# Interface edits in a nanobody designed against a VRR-NUC domain-containing protein

The target is a VRR-NUC domain-containing protein from Gammaproteobacteria.

Target sequence: MHCVATEHAEQVALMRWAAAAVKRHPDLALLFAIPNGGQRHKLVAAKLRAEGVRPGVPDLFLPAPRGPHHGLFVEMKRTVGGAVSSVQKVWHRELAARGYHVVVCRGWEQAQAAILEYLCMTGVA

Starting nanobody, numbered sequentially along the chain: EVQLQASGGGLVQAGGSLRLSCAASGRTFGDYVMAWFRQAPGKEREFVTAISGLGFFKSYTDSVKGRFTISRDNAKNTVYLEMNSLKPEDTAVYYCATPRRRGYVDVEDEDFYAYWGQGTQVTVSS

Co-folded model of the target and the binder:
């Protein structure tokens, strides 16, 4: 039985939730998707790289500071499968070292929970 | 420094229940992920479950979903693992773990964790 949604479907579900939740959490209006080179056509990939798109950058960014963090990056994965690549791990560690919160989330519900927790973080350094 | 003390293990019959505790000291741990790993005889240590600092985010390995529940009490710096419907395959030393830093979170990656408890033995007889 093939019930496992694609990473794309999970991210769409998350973004629909975020749009509906803006009234309760206004900073969710700032949540956006980062192009990170998932497409594979060679001419398009080269153009996007020349324009500054970087493979392995996390999927979503919320540039709203909370607690000790300058913002939140979310790496979306399917609920089953979906490994974190070595390139992704480098980005995660470099961003965290610079004061961002970075969370790997398997499925939209886990990502929702991570975002809600982030929005509740306080200024404890 | 950060120290973790796991307890609550023991011998139980298949279908039984146990509650593990992991007490943390050396820092206020309410900002940090806490996790349980286990190592069965002759096997590599494997991820079991994790909970985020405020408890919003929980993850379970597939083999324990619906049977195990992780929780935490930040006032007591303690994380708990309620284990129900235990199977002989759950026999292992259970370790609690926590990361060094708060910034990067990938709860299933063993390399994410820096501090490890000594473990508590769970034995499930058939």
């Amino acid at each position: 039985m093939h019930c496992v949604a694609t990473e794309h479907a999970e991210q769409v579900a998350l973004m629909r939730w975020a749009a509906a939740a803006v009234k309760r959490h206004p900073d969710l209006a700032l949540l956006f998707a980062i192009p990170n080179g998932g497409q594979r056509h060679k001419l398009v990939a080269a153009k996007l790289r020349a324009e500054g798109v970087r493979p392995g950058v996390p999927d979503l960014f919320l540039p709203a500071p909370r607690g000790p963090h300058h913002g939140l990056f979310v790496e979306m994965k399917r609920t089953v499968g979906g490994a974190v690549s070595s390139v992704q791990k480098v980005w995660h560690r470099e961003l965290a070292a610079r004061g961002y919160h970075v969370v790997v989330c398997r499925g939209w519900e886990q990502a929702q929970a991570a975002i809600l927790e982030y929005l509740c973080m306080t200024g404890v350094a | 420094e950060v120290q973790l003390q796991a307890s609550g293990g023991g011998l139980v019959q298949a279908g039984g229940s146990l509650r593990l505790s992991c007490a943390a000291s050396g820092r206020t741990f309410g900002d940090y992920v806490m996790a349980w790993f286990r190592q069965a005889p002759g096997k590599e240590r494997e991820f079991v479950t994790a909970i985020s600092g405020l408890g919003f985010f929980k993850s379970y390995t597939d083999s324990v979903k619906g049977r195990f529940t992780i929780s935490r009490d930040n006032a007591k710096n303690t994380v708990y693992l309620e284990m129900n419907s235990l199977k002989p395959e759950d026999t292992a030393v259970y370790y609690c773990a926590t990361p060094r830093r708060r910034g990067y979170v990938d709860v299933e990656d063993e390399d994410f964790y820096a501090y490890w408890g000594q473990g508590t033995q769970v034995t499930v007889s058939s």

All structures and binding outcomes described here are computed predictions, not measurements.

## D31H and S52V

Binder D31 in CDR1 has no stable target contact, while S52 in CDR2 hydrogen-bonds to target E117. Together, D31H and S52V are predicted to be strongly deleterious relative to the starting design. The candidate cannot be placed reliably on the target. Valine lacks the hydroxyl that engages E117, a plausible cause, although D31H may contribute.

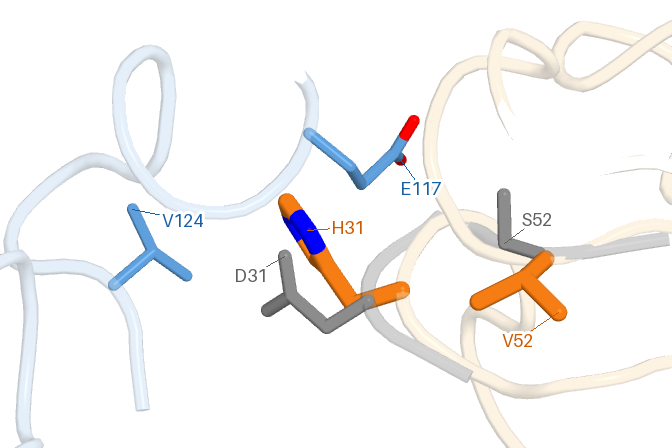
S52V and D31H with target E117 and V124; old side chains are gray, new ones orange and target residues blue. In every panel, a dashed line is a polar contact in that particular model; some don't hold up in repeat predictions, and the text doesn't count them.

## F57V and Y104E

In the starting design, CDR2 residue F57 rests against target Q110 and A114, and CDR3 residue Y104 hydrogen-bonds to target H92 and touches V102. Predicted affinity falls with F57V and Y104E. V57 still meets the target helix, but E104 leaves H92 and pairs with the target backbone, while neighboring binder residues lose backbone bonds. Its carboxylate also lies near target E117, so repulsion and disturbed strand pairing may both matter.

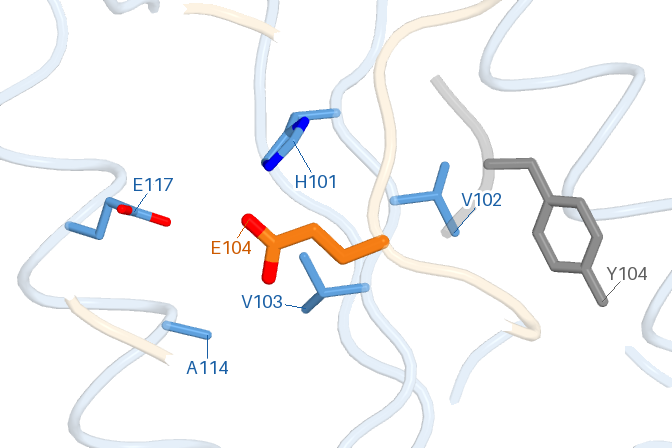
Y104E near target H101, V102, V103 and E117, with the old binder superposed on the new pose.

## F56D

Binder F56 in CDR2 covers target L116, E117 and C120. F56D is computed to be highly unfavorable, and the starting design is retained. No dependable bound arrangement emerges, probably because aspartate removes nonpolar surface and puts a negative charge beside E117.

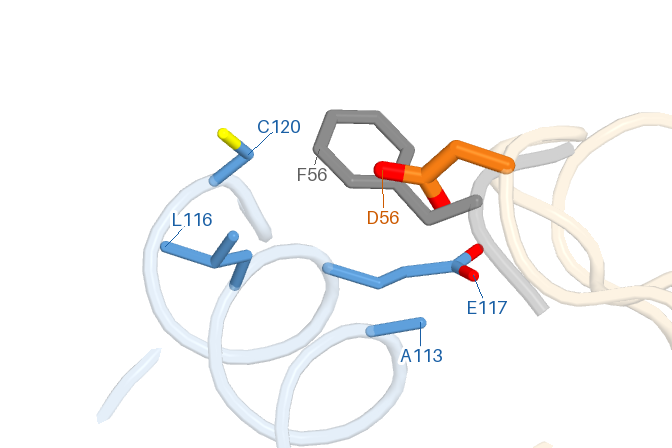
F56D laid onto the earlier design's pose, with target A113, L116, E117 and C120.

## G103N

Binder G103 in CDR3 uses its backbone to hydrogen-bond with target H101 and V102. With G103N, predicted affinity rises, and this candidate becomes the best design so far. Asparagine preserves the V102 pairing, touches target A96 and bonds to the backbone of A96 and Y100. These additions appear to outweigh the bonds to target H101 lost from this position and from binder R102.

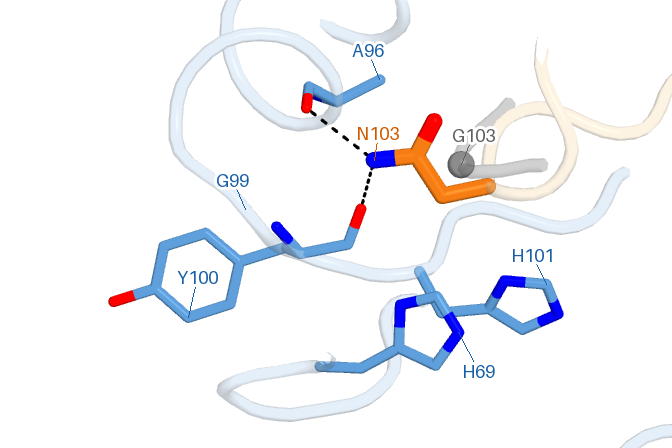
G103N with target H69, A96, G99, Y100 and H101.

## F57M

F57M replaces the binder ring lying against target Q110 and A114 with a flexible thioether. The edit is predicted to be strongly deleterious and is dropped. Methionine keeps both contacts and adds target A113, but binder L54 and F56 lose contact with target C120, and a backbone bond to target E117 moves from binder G53 to G55. This CDR2 rearrangement may be costly, though it does not readily explain so large a decline.

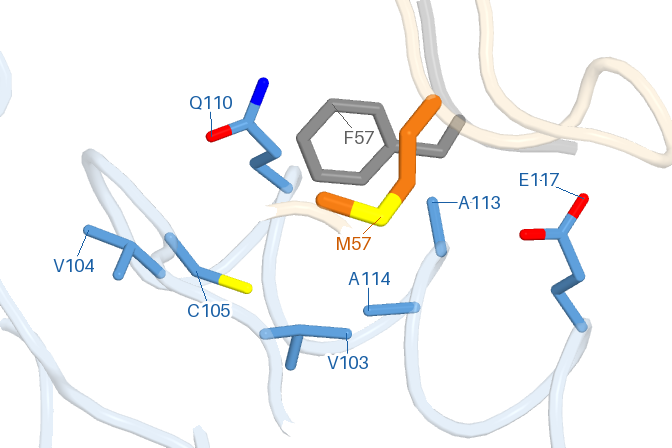
F57M with target V103, Q110, A113, A114 and E117.

## F57M and V107L

This candidate combines F57M, at the same contact with target Q110 and A114, with V107L in CDR3, where valine has no persistent target contact. The pair is computed to be favorable, and both edits are carried forward alongside G103N. M57 now reaches target V103 as well as Q110, A113 and A114, while L107 only grazes Q110. Since F57M alone is unfavorable, V107L makes the difference in this background, perhaps by helping to seat methionine.

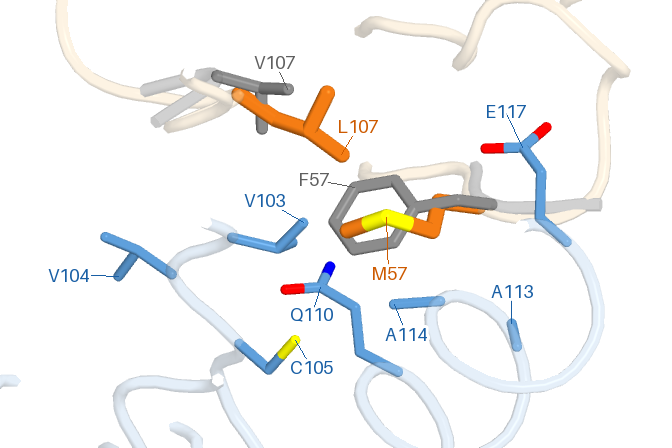
F57M and V107L with target V103, Q110, A113 and A114.

## R101Y

Binder R101 in CDR3 forms no lasting contact with the target. R101Y is predicted to be neutral and is not adopted. Tyrosine is likewise unengaged, which probably explains the tolerance. New contacts from binder N103 to target H101 and binder Y104 to target V104 bring no evident gain.

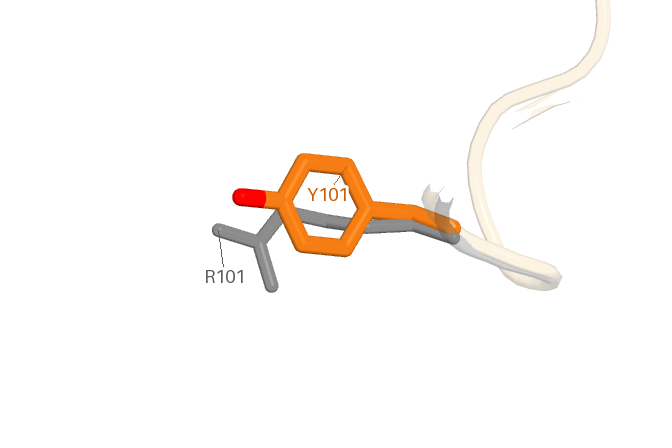
R101Y, with no target residue near enough to draw.

## F112S

F112S removes a CDR3 aromatic ring that has no stable target contact. Predicted affinity rises, and the edit joins the best design so far. Serine does not engage the target either, but binder R102 now touches target P68. An indirect effect on loop shape is possible; the contacts do not establish the cause.

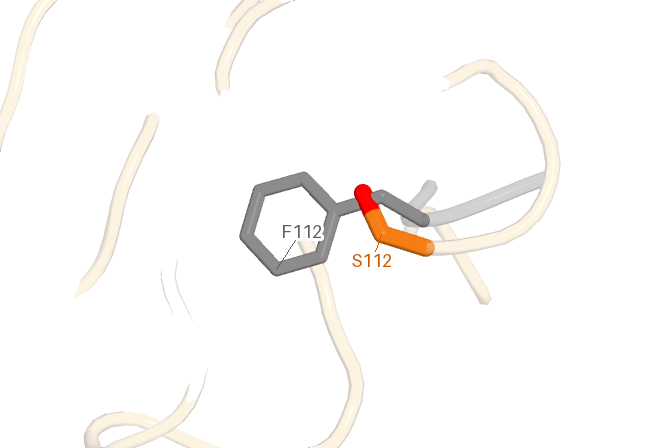
F112S, with no target residue close enough to show.

## Y104L

Binder Y104 lies against target H92 and V102 and hydrogen-bonds to the histidine. Y104L leaves predicted affinity essentially unchanged, so tyrosine stays. Leucine gives up the hydrogen bond but touches both residues and target R93, suggesting that nonpolar bulk can suffice here.

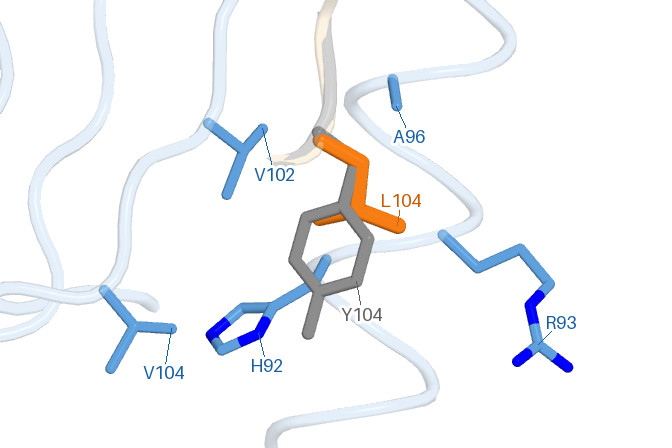
Y104L with target H92, R93, A96, V102 and V104.

## F56L and L107I

Binder F56 now spans target A113, L116, E117 and C120, while L107 brushes target Q110. F56L with L107I is computed to be highly unfavorable. L56 keeps the backbone bond to E117 but loses A113 and C120, and I107 has no steady contact. Reduced coverage of the helix, loss of the indirect help from L107, or both could be responsible.

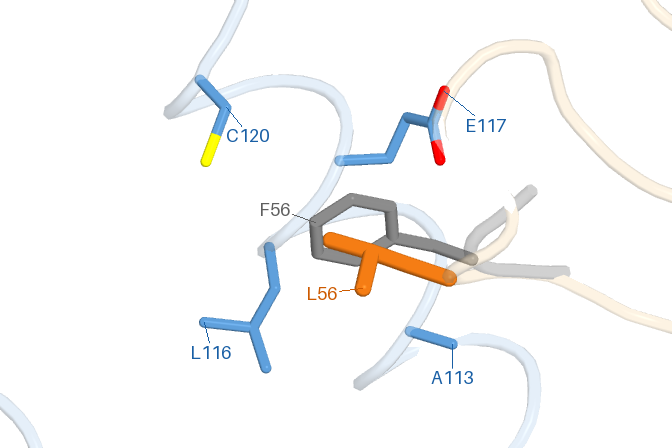
F56L with target A113, L116, E117 and C120.

## S52K

S52K puts a long, cationic side chain where the binder's serine hydrogen-bonds to target E117. The predicted effect is neutral, and serine is retained. Lysine forms a salt bridge with E117 and a hydrogen bond with target H101. The cost of desolvating and ordering it may cancel those gains.

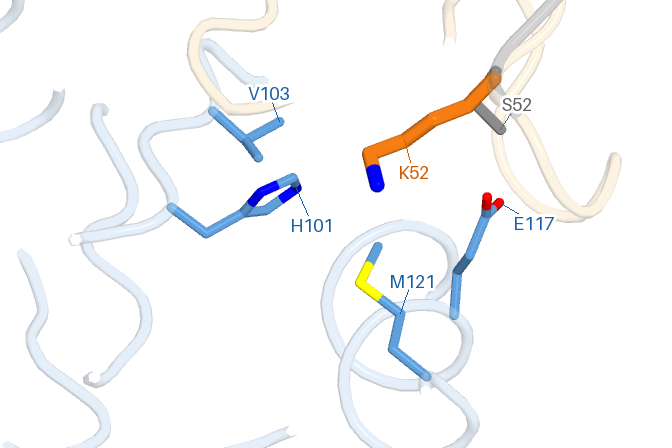
S52K with target H101, V103, E117 and M121.

## N103P

Binder N103 bonds to the target backbone at A96 and Y100 through its side chain, and at V102 through its main chain. Predicted affinity falls sharply with N103P. Proline loses all these bonds and touches only target H69, while binder R102 leaves target P68. A rigid residue without a backbone NH is probably ill suited to pairing with this strand.

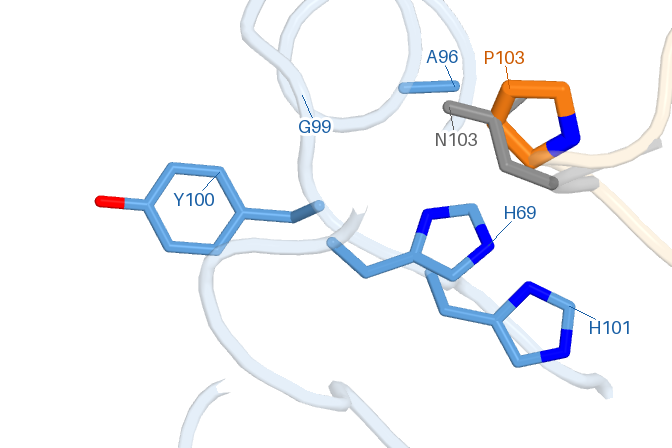
N103P with target H69, A96, G99, Y100 and H101.

## F56Y

F56Y adds a hydroxyl to the binder ring covering target A113, L116, E117 and C120. It is predicted to be neutral and is not kept. Tyrosine loses C120 but preserves the rest, suggesting that the aromatic ring matters more than that particular contact.

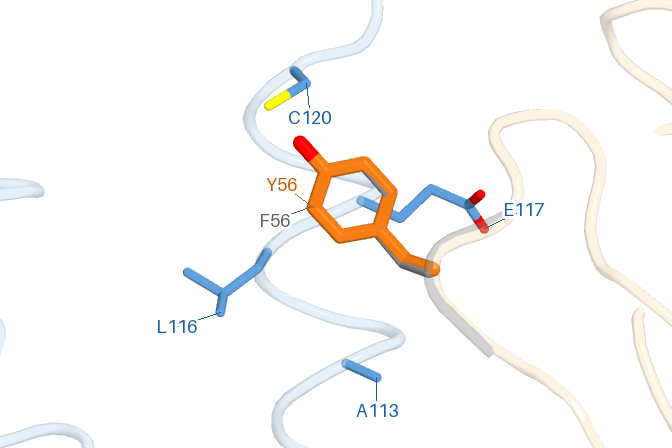
F56Y with target A113, L116, E117 and C120.

## G55D and R101K

The backbone of binder G55 in CDR2 bonds to target E117, and binder R101 now skims target A96 and A97. Combining G55D and R101K is predicted to be strongly deleterious. D55 keeps the backbone bond, K101 has no stable contact, and binder R102 loses target P68. Given the earlier tolerance of R101Y, G55D is the likelier cause, through added charge near E117 or reduced backbone freedom, but it is not tested alone.

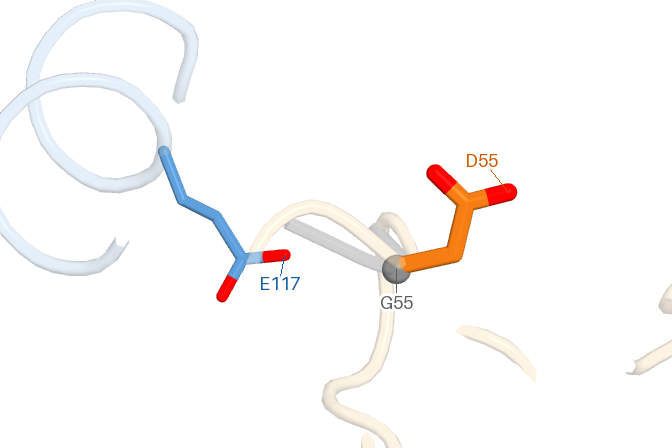
G55D with target E117.

## L54S and G55H

Binder L54 and G55 both make backbone bonds to target E117, and the leucine also leans against it. L54S with G55H is computed to be very unfavorable. S54 adds a side-chain bond to E117, but H55 disengages and binder F56 loses its backbone bond there. Gains elsewhere, including a salt bridge from binder D111 to target K89, do not compensate. The turn may need glycine, although losing leucine could also matter.

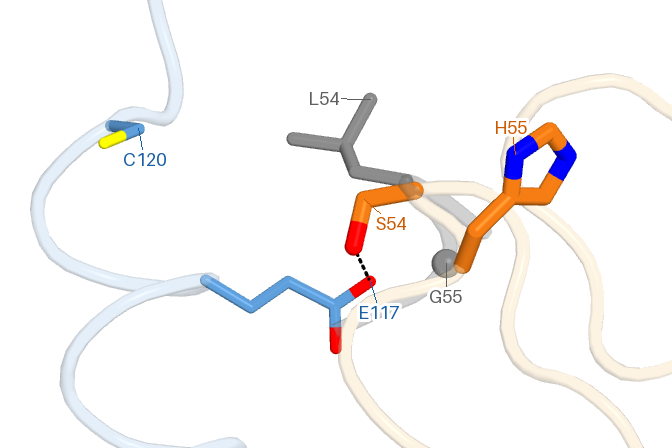
L54S and G55H with target E117 and C120.

## R102S and N103Y

Binder R102 touches target P68, and N103 bonds to the target backbone at A96, Y100 and V102. With R102S and N103Y, predicted affinity falls steeply. S102 only grazes target H101. Y103 keeps the V102 pairing and contacts target H69, A96, G99 and H101, but lacks asparagine's side-chain bonds. Bulk may be a poor substitute for those bonds, though the edits' effects cannot be separated.

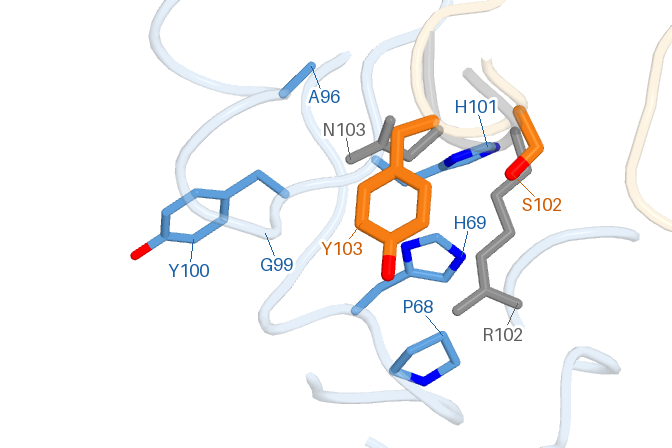
N103Y and R102S with target P68, H69, A96, G99, Y100 and H101.

## N103G

N103G restores the binder's original glycine, removing the amide that reaches target A96 and Y100. The reversion is predicted to be deleterious, and asparagine stays. Glycine makes backbone bonds to target H101 and V102, so the decline probably reflects the missing side chain.

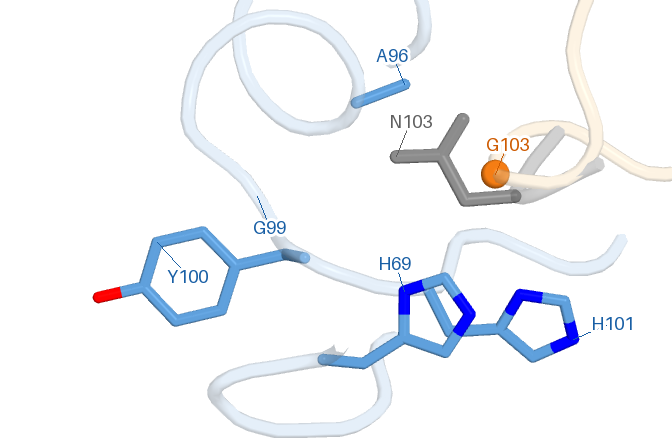
N103G with target H69, A96, G99, Y100 and H101.

## G103N, F57M, V107L and F112S combined

The best design overall carries these four edits. Its predicted affinity is far above that of the starting design, and its interface is modelled with confidence.

Final sequence: EVQLQASGGGLVQAGGSLRLSCAASGRTFGDYVMAWFRQAPGKEREFVTAISGLGFMKSYTDSVKGRFTISRDNAKNTVYLEMNSLKPEDTAVYYCATPRRRNYVDLEDEDSYAYWGQGTQVTVSS

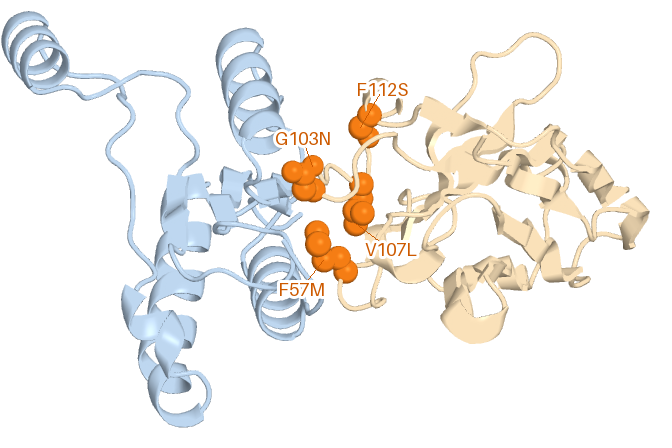
The final complex, with the target pale blue, the binder pale orange and the side chains changed from the start shown as orange spheres.

The predictions favor a binder that holds the target helix with CDR2 and pairs with the adjacent strand through CDR3. In CDR2, S52 and the backbone of L54, G55 and F56 hydrogen-bond to target E117. Binder position 52 accepts serine or lysine, both donors, and position 56 suits an aromatic ring. Methionine at 57 is favored only in the company of L107.

In CDR3, the predictions favor asparagine at 103 to bond with the target backbone, and tyrosine or leucine at 104 against target H92. Binder V105 pairs with target V102 and V104, and binder E108 forms a salt bridge with target R106, though neither position is varied. Away from direct contact, serine is preferred to phenylalanine at binder position 112.

The predictions argue against proline or glycine at binder position 103 and against acidic side chains near target E117. Less certainly, because the evidence comes from paired edits, they also discourage valine at binder position 52, tyrosine at 103 and replacement of G55.